The target is a Tat pathway signal sequence domain protein from Alphaproteobacteria.

Target sequence: MPAVVLGQSTQSTQSTQSTQDTSSRLSLELNAVQDVSGSCRLTFLARNGTGVAIDQAVFETVIFDTSGGVVSLSLFDFRDLPADRPRVRQFELPAMACDSVGQALINGASSCIVDGTESGICDESLLLSSRISVDLLG

Starting binder sequence: QNRYYERYLELEERFGGKSPDIREIFEKYEAEFEEYYRQGDEEGLEKVFHRFAGEMFMYLRANDPKLGREFLKMLRIVLEQ

Predicted structure:
Amino acid sequence: MPAVVLGQSTQSTQSTQSTQDTSSRLSLELNAVQDVSGSCRLTFLARNGTGVAIDQAVFETVIFDTSGGVVSLSLFDFRDLPADRPRVRQFELPAMACDSVGQALINGASSCIVDGTESGICDESLLLSSRISVDLLG
Amino acid sequence: QNRYYERYLELEERFGGKSPDIREIFEKYEAEFEEYYRQGDEEGLEKVFHRFAGEMFMYLRANDPKLGREFLKMLRIVLEQ
């Protein structure tokens, strides 16, 4: 019989309640910076708590040095961000030592594709944080 | 790297008349740009441009986001070229 269907599929479906709490945000955390061969590698932990799979998320990102000068404008391609699955994304700032990085600013989504079309969810649900001394602003 | 001073002057022509606050930011950096240019100090021009751009962009982002987006488009040309 489809008794296998009885408990597991129903219970698994209803466990989605944990994704409906106050964590309904697209969380980007600046997790680490590391000097790599004359460049500064930024590591982000992305957690898509929106409940909706994001097929592509690209953010316009502005990097300030420690004197407040703008030294980099880059598109950070976070690629696909499946619902409720964390992703680690890394980006390198060429020819820049990590100790000269002052702040990083997520200036807005350049692309945010949900189910094949552009969505505002990447901007509307964005939650930013940093675990390190470099602030992540939005 | 003479393009940093050239690009600063182009930004002043395009944005300098938009408000007194914007003009004040340009005026804050004017003497420093002129002195580095007179000395032929390309590294100094680059560093003062980065500081100027950071201050102007953050002001515009907070106070006139539409102009801020226009400013960022022109800034990208300088930083990526």

Every structure here is computed, and every gain or loss in binding is an estimate rather than a measurement.

## Candidate 1

Evaluated against the template (the best design so far, here the starting binder), G54E/R76Y is predicted to bind far more weakly. In the template, Gly54 on binder helix 3 grazes target Phe64, Gly68 and Val70, while Arg76 on helix 4 forms a salt bridge with target Glu60 and lies against Leu73. The variant has no reliable docked structure. Glutamate may fit poorly in that largely nonpolar spot, but the substitutions cannot be judged separately.

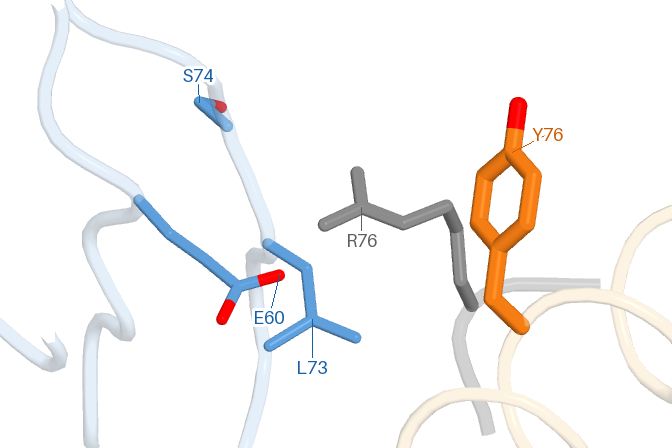
R76Y near target Glu60, Leu73 and Ser74, overlaid on the earlier pose, with the old side chain gray, the new one orange and target residues blue. Only one of the repeated predictions is pictured each time, with dashes for its possible hydrogen bonds; a bond that most other predictions lack is treated as absent in the text.

## Candidate 2

The A53S/L75Y change seems, by prediction, to hurt badly. Binder Ala53 only brushes target Val70, whereas binder Leu75 rests on both Val70 and Leu73. Each substitution brings a hydroxyl toward this greasy patch, and tyrosine adds bulk. Either could be unwelcome, though the new complex is too uncertain to tell.

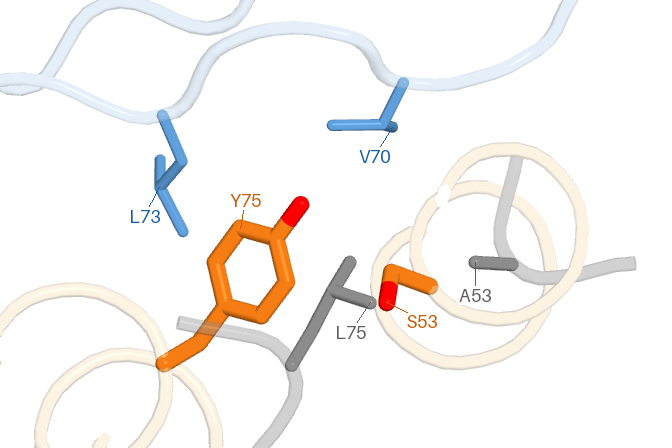
A53S and L75Y with target Val70 and Leu73.

## Candidate 3

As a result of R51A/L79S, predicted affinity falls steeply, and no dependable binding mode emerges. Binder Arg51 is peripheral, just reaching target Ser67 and Gly69. Binder Leu79 covers target Val70, Ser72 and Leu73, where a loop runs into a strand. Serine is probably too small and polar to replace that cover, although the lost arginine may also matter.

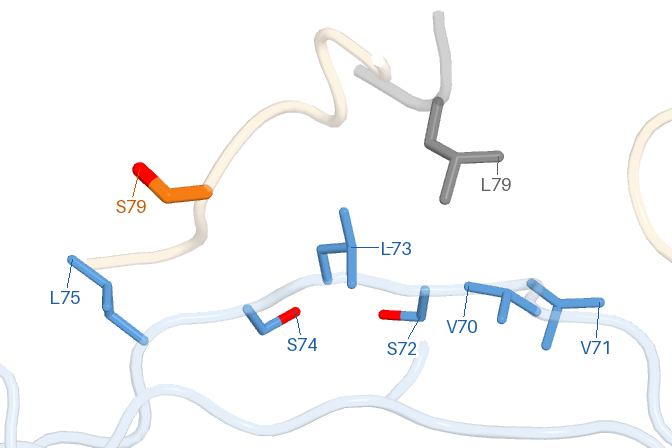
L79S overlaid on the earlier pose, beside target residues Val70 through Leu75.

## Candidate 4

The computed binding outcome for R61K/L75M, compared with the template, is a loss. Binder Arg61 leans on target Leu105 and hydrogen-bonds to Asn107 and the backbone of the terminal Gly138. Lysine keeps the Leu105 and Asn107 interactions but misses Gly138, plausibly because it lacks arginine's reach and broad guanidinium group. Binder Met75, meanwhile, has no stable contact where leucine met target Val70 and Leu73.

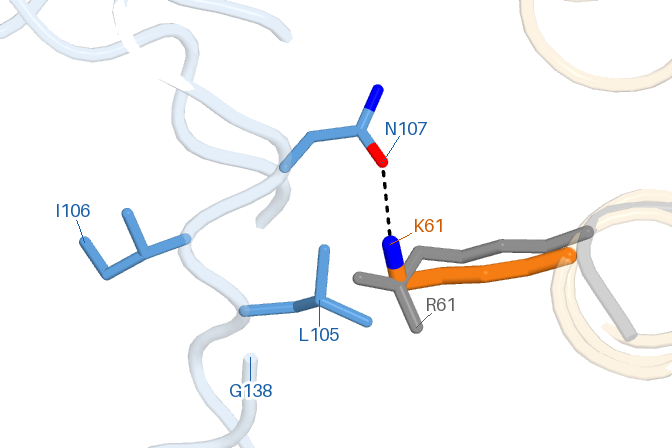
R61K with target Leu105, Ile106, Asn107 and Gly138.

## Candidate 5

Basically, F57K/R76K pushes predicted binding sharply downward. Binder Phe57 normally sits against target Leu105, so lysine puts a charge where an aromatic ring met a hydrophobic strand residue. The other lysine preserves the positive charge that binder Arg76 offers target Glu60. That makes position 57 the likelier culprit, but there is no trustworthy pose to check.

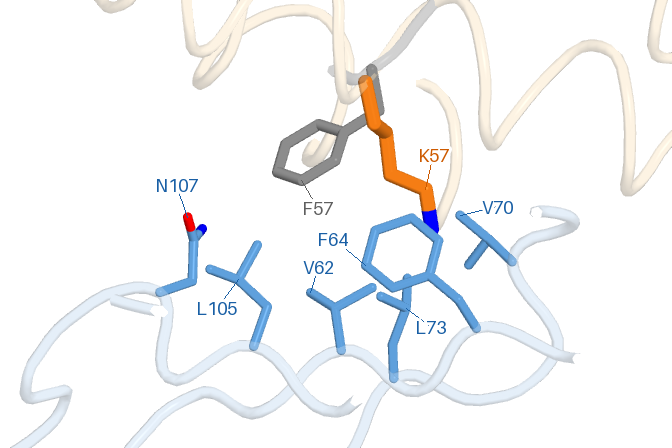
F57K overlaid on the earlier pose, among target Val62, Phe64, Val70, Leu73, Leu105 and Asn107.

## Candidate 6

The L72I/L75M variant, set against the template, is predicted to be a much weaker binder. Binder Ile72 touches target Leu73 just as leucine did, but Met75 again fails to settle on the target. On helix 3, Phe57 picks up target Asn107 while His50 loses target Val71. Even these conservative helix 4 substitutions appear to alter how the neighboring helix sits.

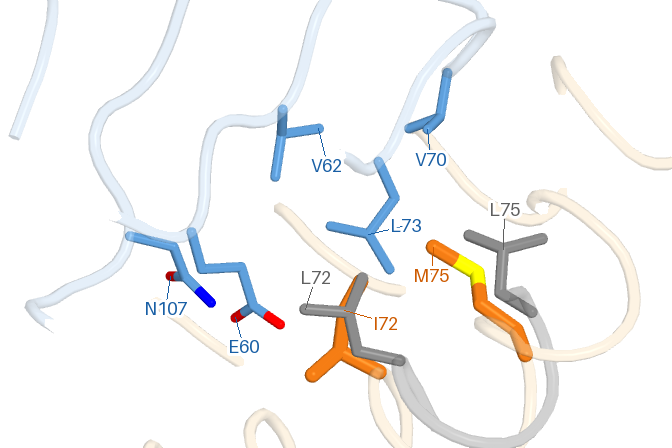
L72I and L75M with target Glu60, Val62, Val70, Leu73 and Asn107.

## Candidate 7

With F57W/E80D, the binder is expected to bind far more weakly than the template. Tryptophan keeps binder position 57 aromatic but may be too large for the space beside target Leu105. Aspartate shortens binder Glu80, which hardly reaches target Leu73 anyway. The variant cannot be placed with confidence, so crowding remains a guess.

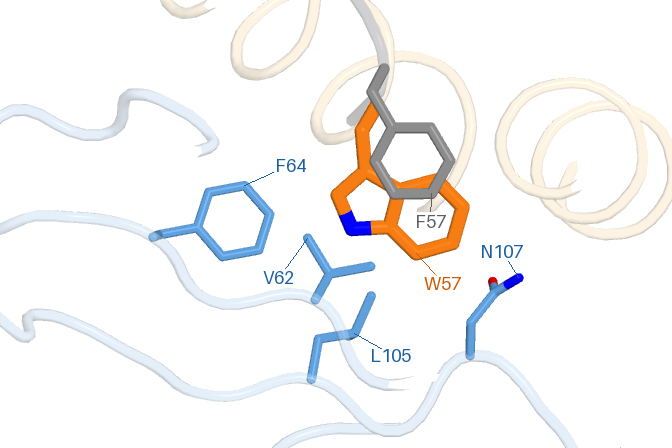
F57W with target Val62, Phe64, Leu105 and Asn107.

## Candidate 8

The L75F/E80D change seems to do considerable harm to modelled binding. Binder Phe75 keeps target Val70 but gives up Leu73, Asp80 makes no lasting contact, and binder His50 again loses target Val71. A flat ring may fit between those aliphatic side chains less well than branched leucine, though the aspartate could share the blame.

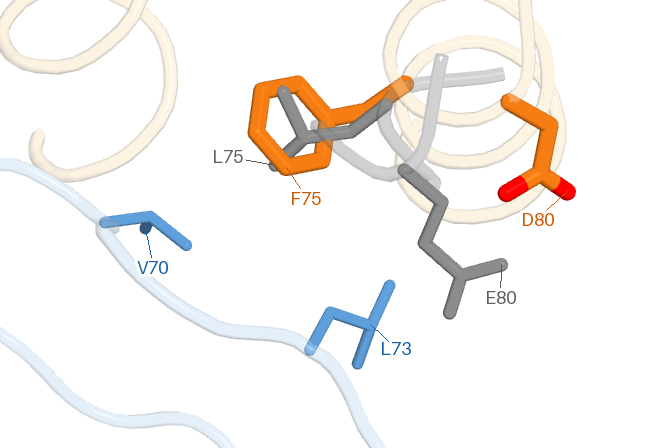
L75F and E80D with target Val70 and Leu73.

## Candidate 9

With M58W/R76Y in place, computed affinity drops a long way. Binder Met58 lies against target Phe64, and tryptophan extends that contact to Leu105 and Leu137. Binder Tyr76 stays on target Leu73 but cannot form the Glu60 salt bridge. The extra hydrophobic contact does not rescue the pair, and either large ring could be an awkward fit.

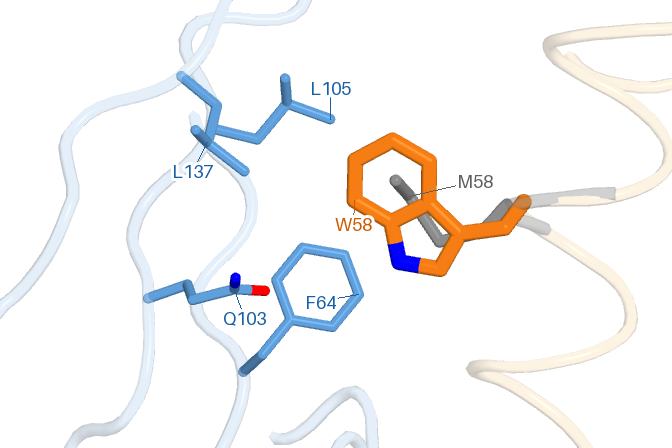
M58W with target Phe64, Gln103, Leu105 and Leu137.

## Candidate 10

Relative to the template, the predicted outcome for A53V/F57L is a heavy loss. Valine adds branching beside target Val70, and is less comfortable in a helix than alanine. Leucine shrinks the surface that binder Phe57 offers target Leu105. No credible complex results, suggesting that hydrophobicity alone is not enough at one or both positions.

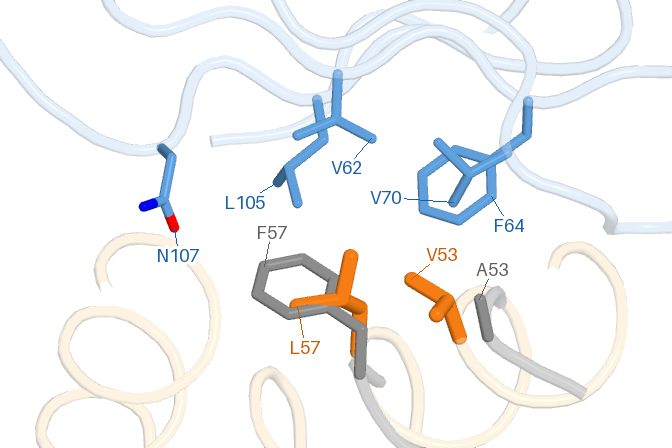
A53V and F57L with target Val62, Phe64, Val70, Leu105 and Asn107.

## Candidate 11

M58Y/E80K sends expected binding far downward. Tyrosine replaces the binder's flexible methionine against target Phe64 with a rigid ring, and lysine reverses the charge at binder position 80, on the fringe near target Leu73. The docking is unresolved. As with tryptophan, an aromatic at 58 accompanies a large loss, but neither is tested alone.

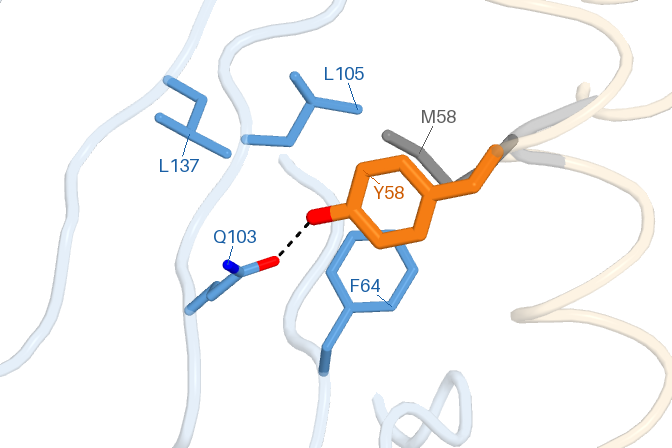
M58Y with target Phe64, Gln103, Leu105 and Leu137.

## Candidate 12

The A53M/L79T variant is modelled as a far weaker binder than the template, with no convincing pose. Methionine needs much more room than binder Ala53 occupies next to target Val70. Threonine, shorter and more polar than binder Leu79, would probably leave target Val70, Ser72 and Leu73 less well covered.

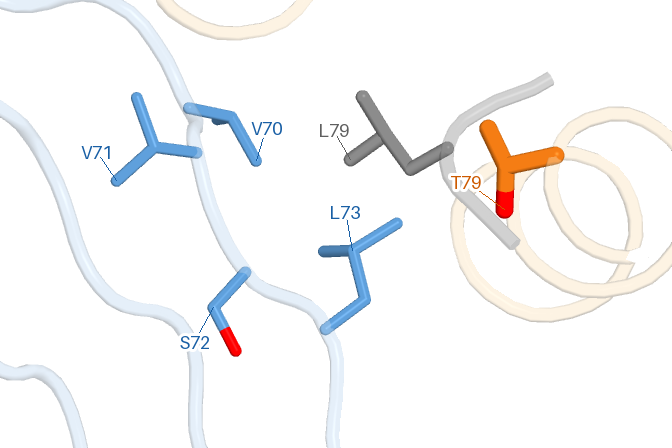
L79T with target Val70, Val71, Ser72 and Leu73.

## Candidate 13

Evaluated next, F57H/L79H is predicted to bind much more weakly than the template. The binder trades hydrophobic side chains for polar imidazoles, one facing target Leu105 and the other Val70, Ser72 and Leu73. Burying histidine without a hydrogen-bond partner is costly, which may explain why the variant finds no well-defined placement.

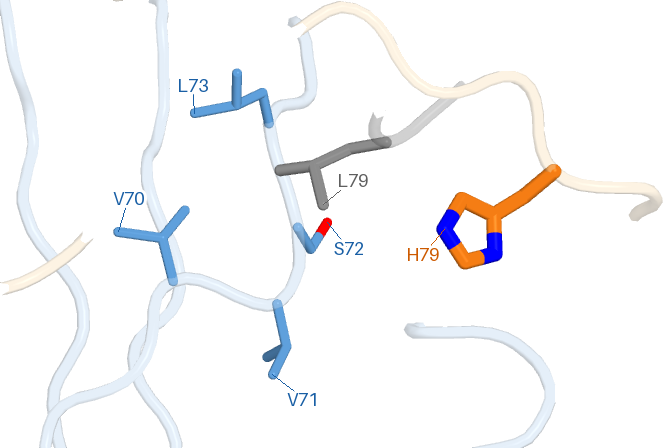
L79H overlaid on the earlier pose, beside target Val70, Val71, Ser72 and Leu73.

## Candidate 14

The F57Q/R61K change appears to hurt predicted binding severely. Both binder positions, a helical turn apart, bear on target Leu105. Glutamine removes the aromatic surface, and lysine has already missed the target Gly138 backbone in candidate 4. Weakening both together could loosen this end of helix 3, although the structure is too doubtful to show it.

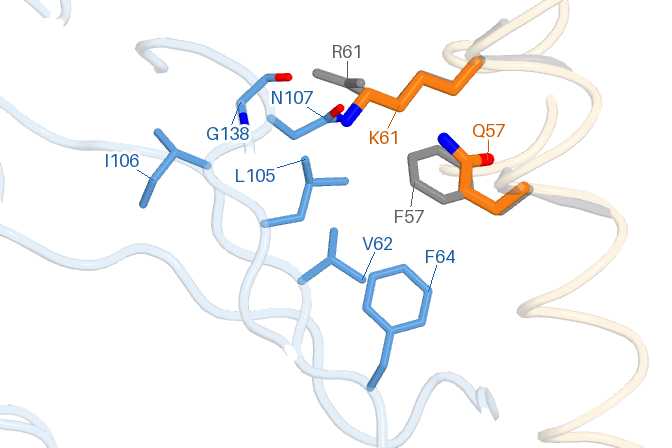
F57Q and R61K overlaid on the earlier pose, with target Val62, Phe64, Leu105, Ile106, Asn107 and Gly138.

## Candidate 15

As a result of L72S/R76M, predicted affinity increases, and this candidate becomes the template. Binder Leu72 used to press on target Leu73, whereas serine only skims Leu73 and Glu60. Binder Met76 forfeits the Glu60 salt bridge but stays on Leu73, and binder Phe57 now reaches that leucine too.

The salt bridge is therefore dispensable in this setting, and its loss is an incomplete explanation for the R76Y results. Perhaps a smaller residue at 72 and a pliable nonpolar one at 76 let the helices settle better around target Leu73. The credit belongs to the pair.

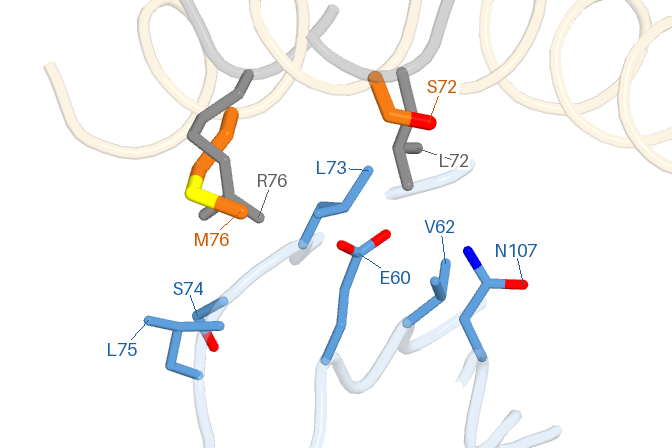
L72S and R76M with target Glu60, Val62, Leu73, Ser74, Leu75 and Asn107.

## Candidate 16

For L75W/L79F, the computed outcome against the new template is a large loss. Binder Trp75 retains leucine's contact with target Leu73, but Phe79 no longer holds target Val70 and Ser72.

Helix 3 changes partners as well. Binder Phe57 trades target Leu105 for Val70, Met58 gains target Leu137, and His50 loses target Val71. Binder Arg61 comes to rest against target Gly138 and loses its hydrogen bond to Asn107. The added bulk on helix 4 seems to displace the binder. The template is unchanged.

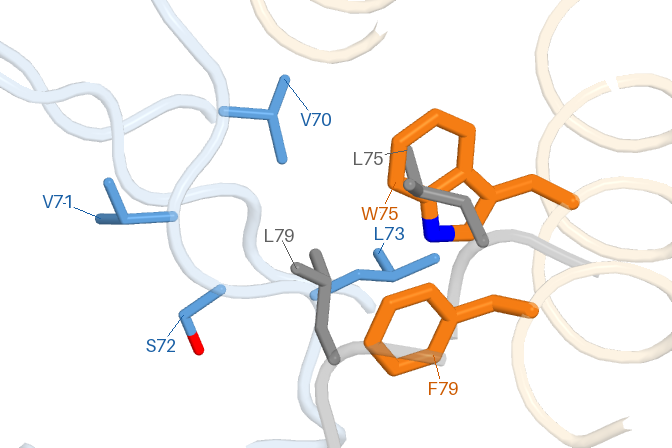
L75W and L79F with target Val70, Val71, Ser72 and Leu73.

## Candidate 17

Basically, E12K/M58L pushes predicted binding upward, and both substitutions are kept. Position 12, on binder helix 1, has no stable target contact as either glutamate or lysine. Binder Leu58 lies against target Phe64 just as methionine did. The contacts do not explain the gain. Leucine might offer a less flexible fit at a similar size, or the charge reversal might act indirectly.

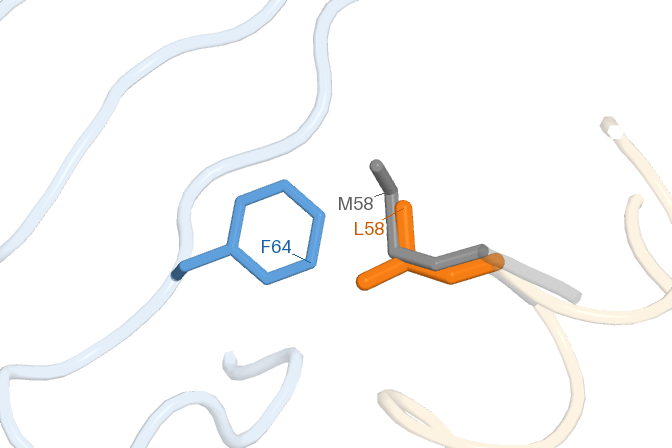
M58L with target Phe64.

## What the target wants

The best design is candidate 17, which carries E12K/M58L/L72S/R76M. It is predicted to bind better than the starting binder, and its interface is modelled with confidence.

Final binder sequence: QNRYYERYLELKERFGGKSPDIREIFEKYEAEFEEYYRQGDEEGLEKVFHRFAGEMFLYLRANDPKLGREFSKMLMIVLEQ

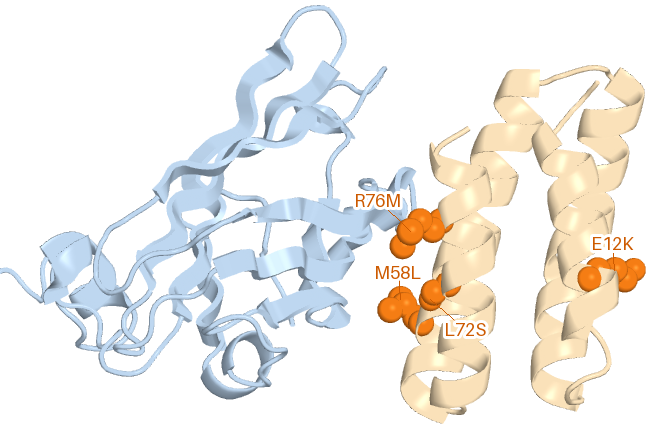
The final complex, with the target pale blue, the binder pale orange and side chains that differ from the start as orange spheres.

The predictions favor a closely fitted, mostly hydrophobic face on binder helices 3 and 4, laid across the target's strands. On helix 3 they favor phenylalanine at 57, which in the final model contacts target Val62, Phe64, Leu73, Leu105 and Asn107, and a medium-sized aliphatic residue at 58 against target Phe64. Polar interactions flank this core. Binder His50, never substituted, lies along target Gly69, Val70 and Val71 and forms a backbone-to-backbone hydrogen bond with Val70. Binder Arg61 rests on target Leu105 and hydrogen-bonds to Asn107 and the Gly138 backbone.

On helix 4, the favored residues are Leu75 against target Leu73, Leu79 against target Val70, Val71 and Ser72, and Met76 along target Leu73, Ser74 and Leu75, accompanied by the small Ser72 on the binder. A salt bridge to target Glu60 does not appear necessary.

The predictions argue against replacing binder Phe57, Arg61, Leu75 or Leu79, enlarging Ala53 or Gly54, and putting aromatic rings at 58 or 76. Because every candidate carries paired substitutions, these preferences are inferred from combinations and are firmest where several different replacements fare poorly, as at 57, 75 and 79.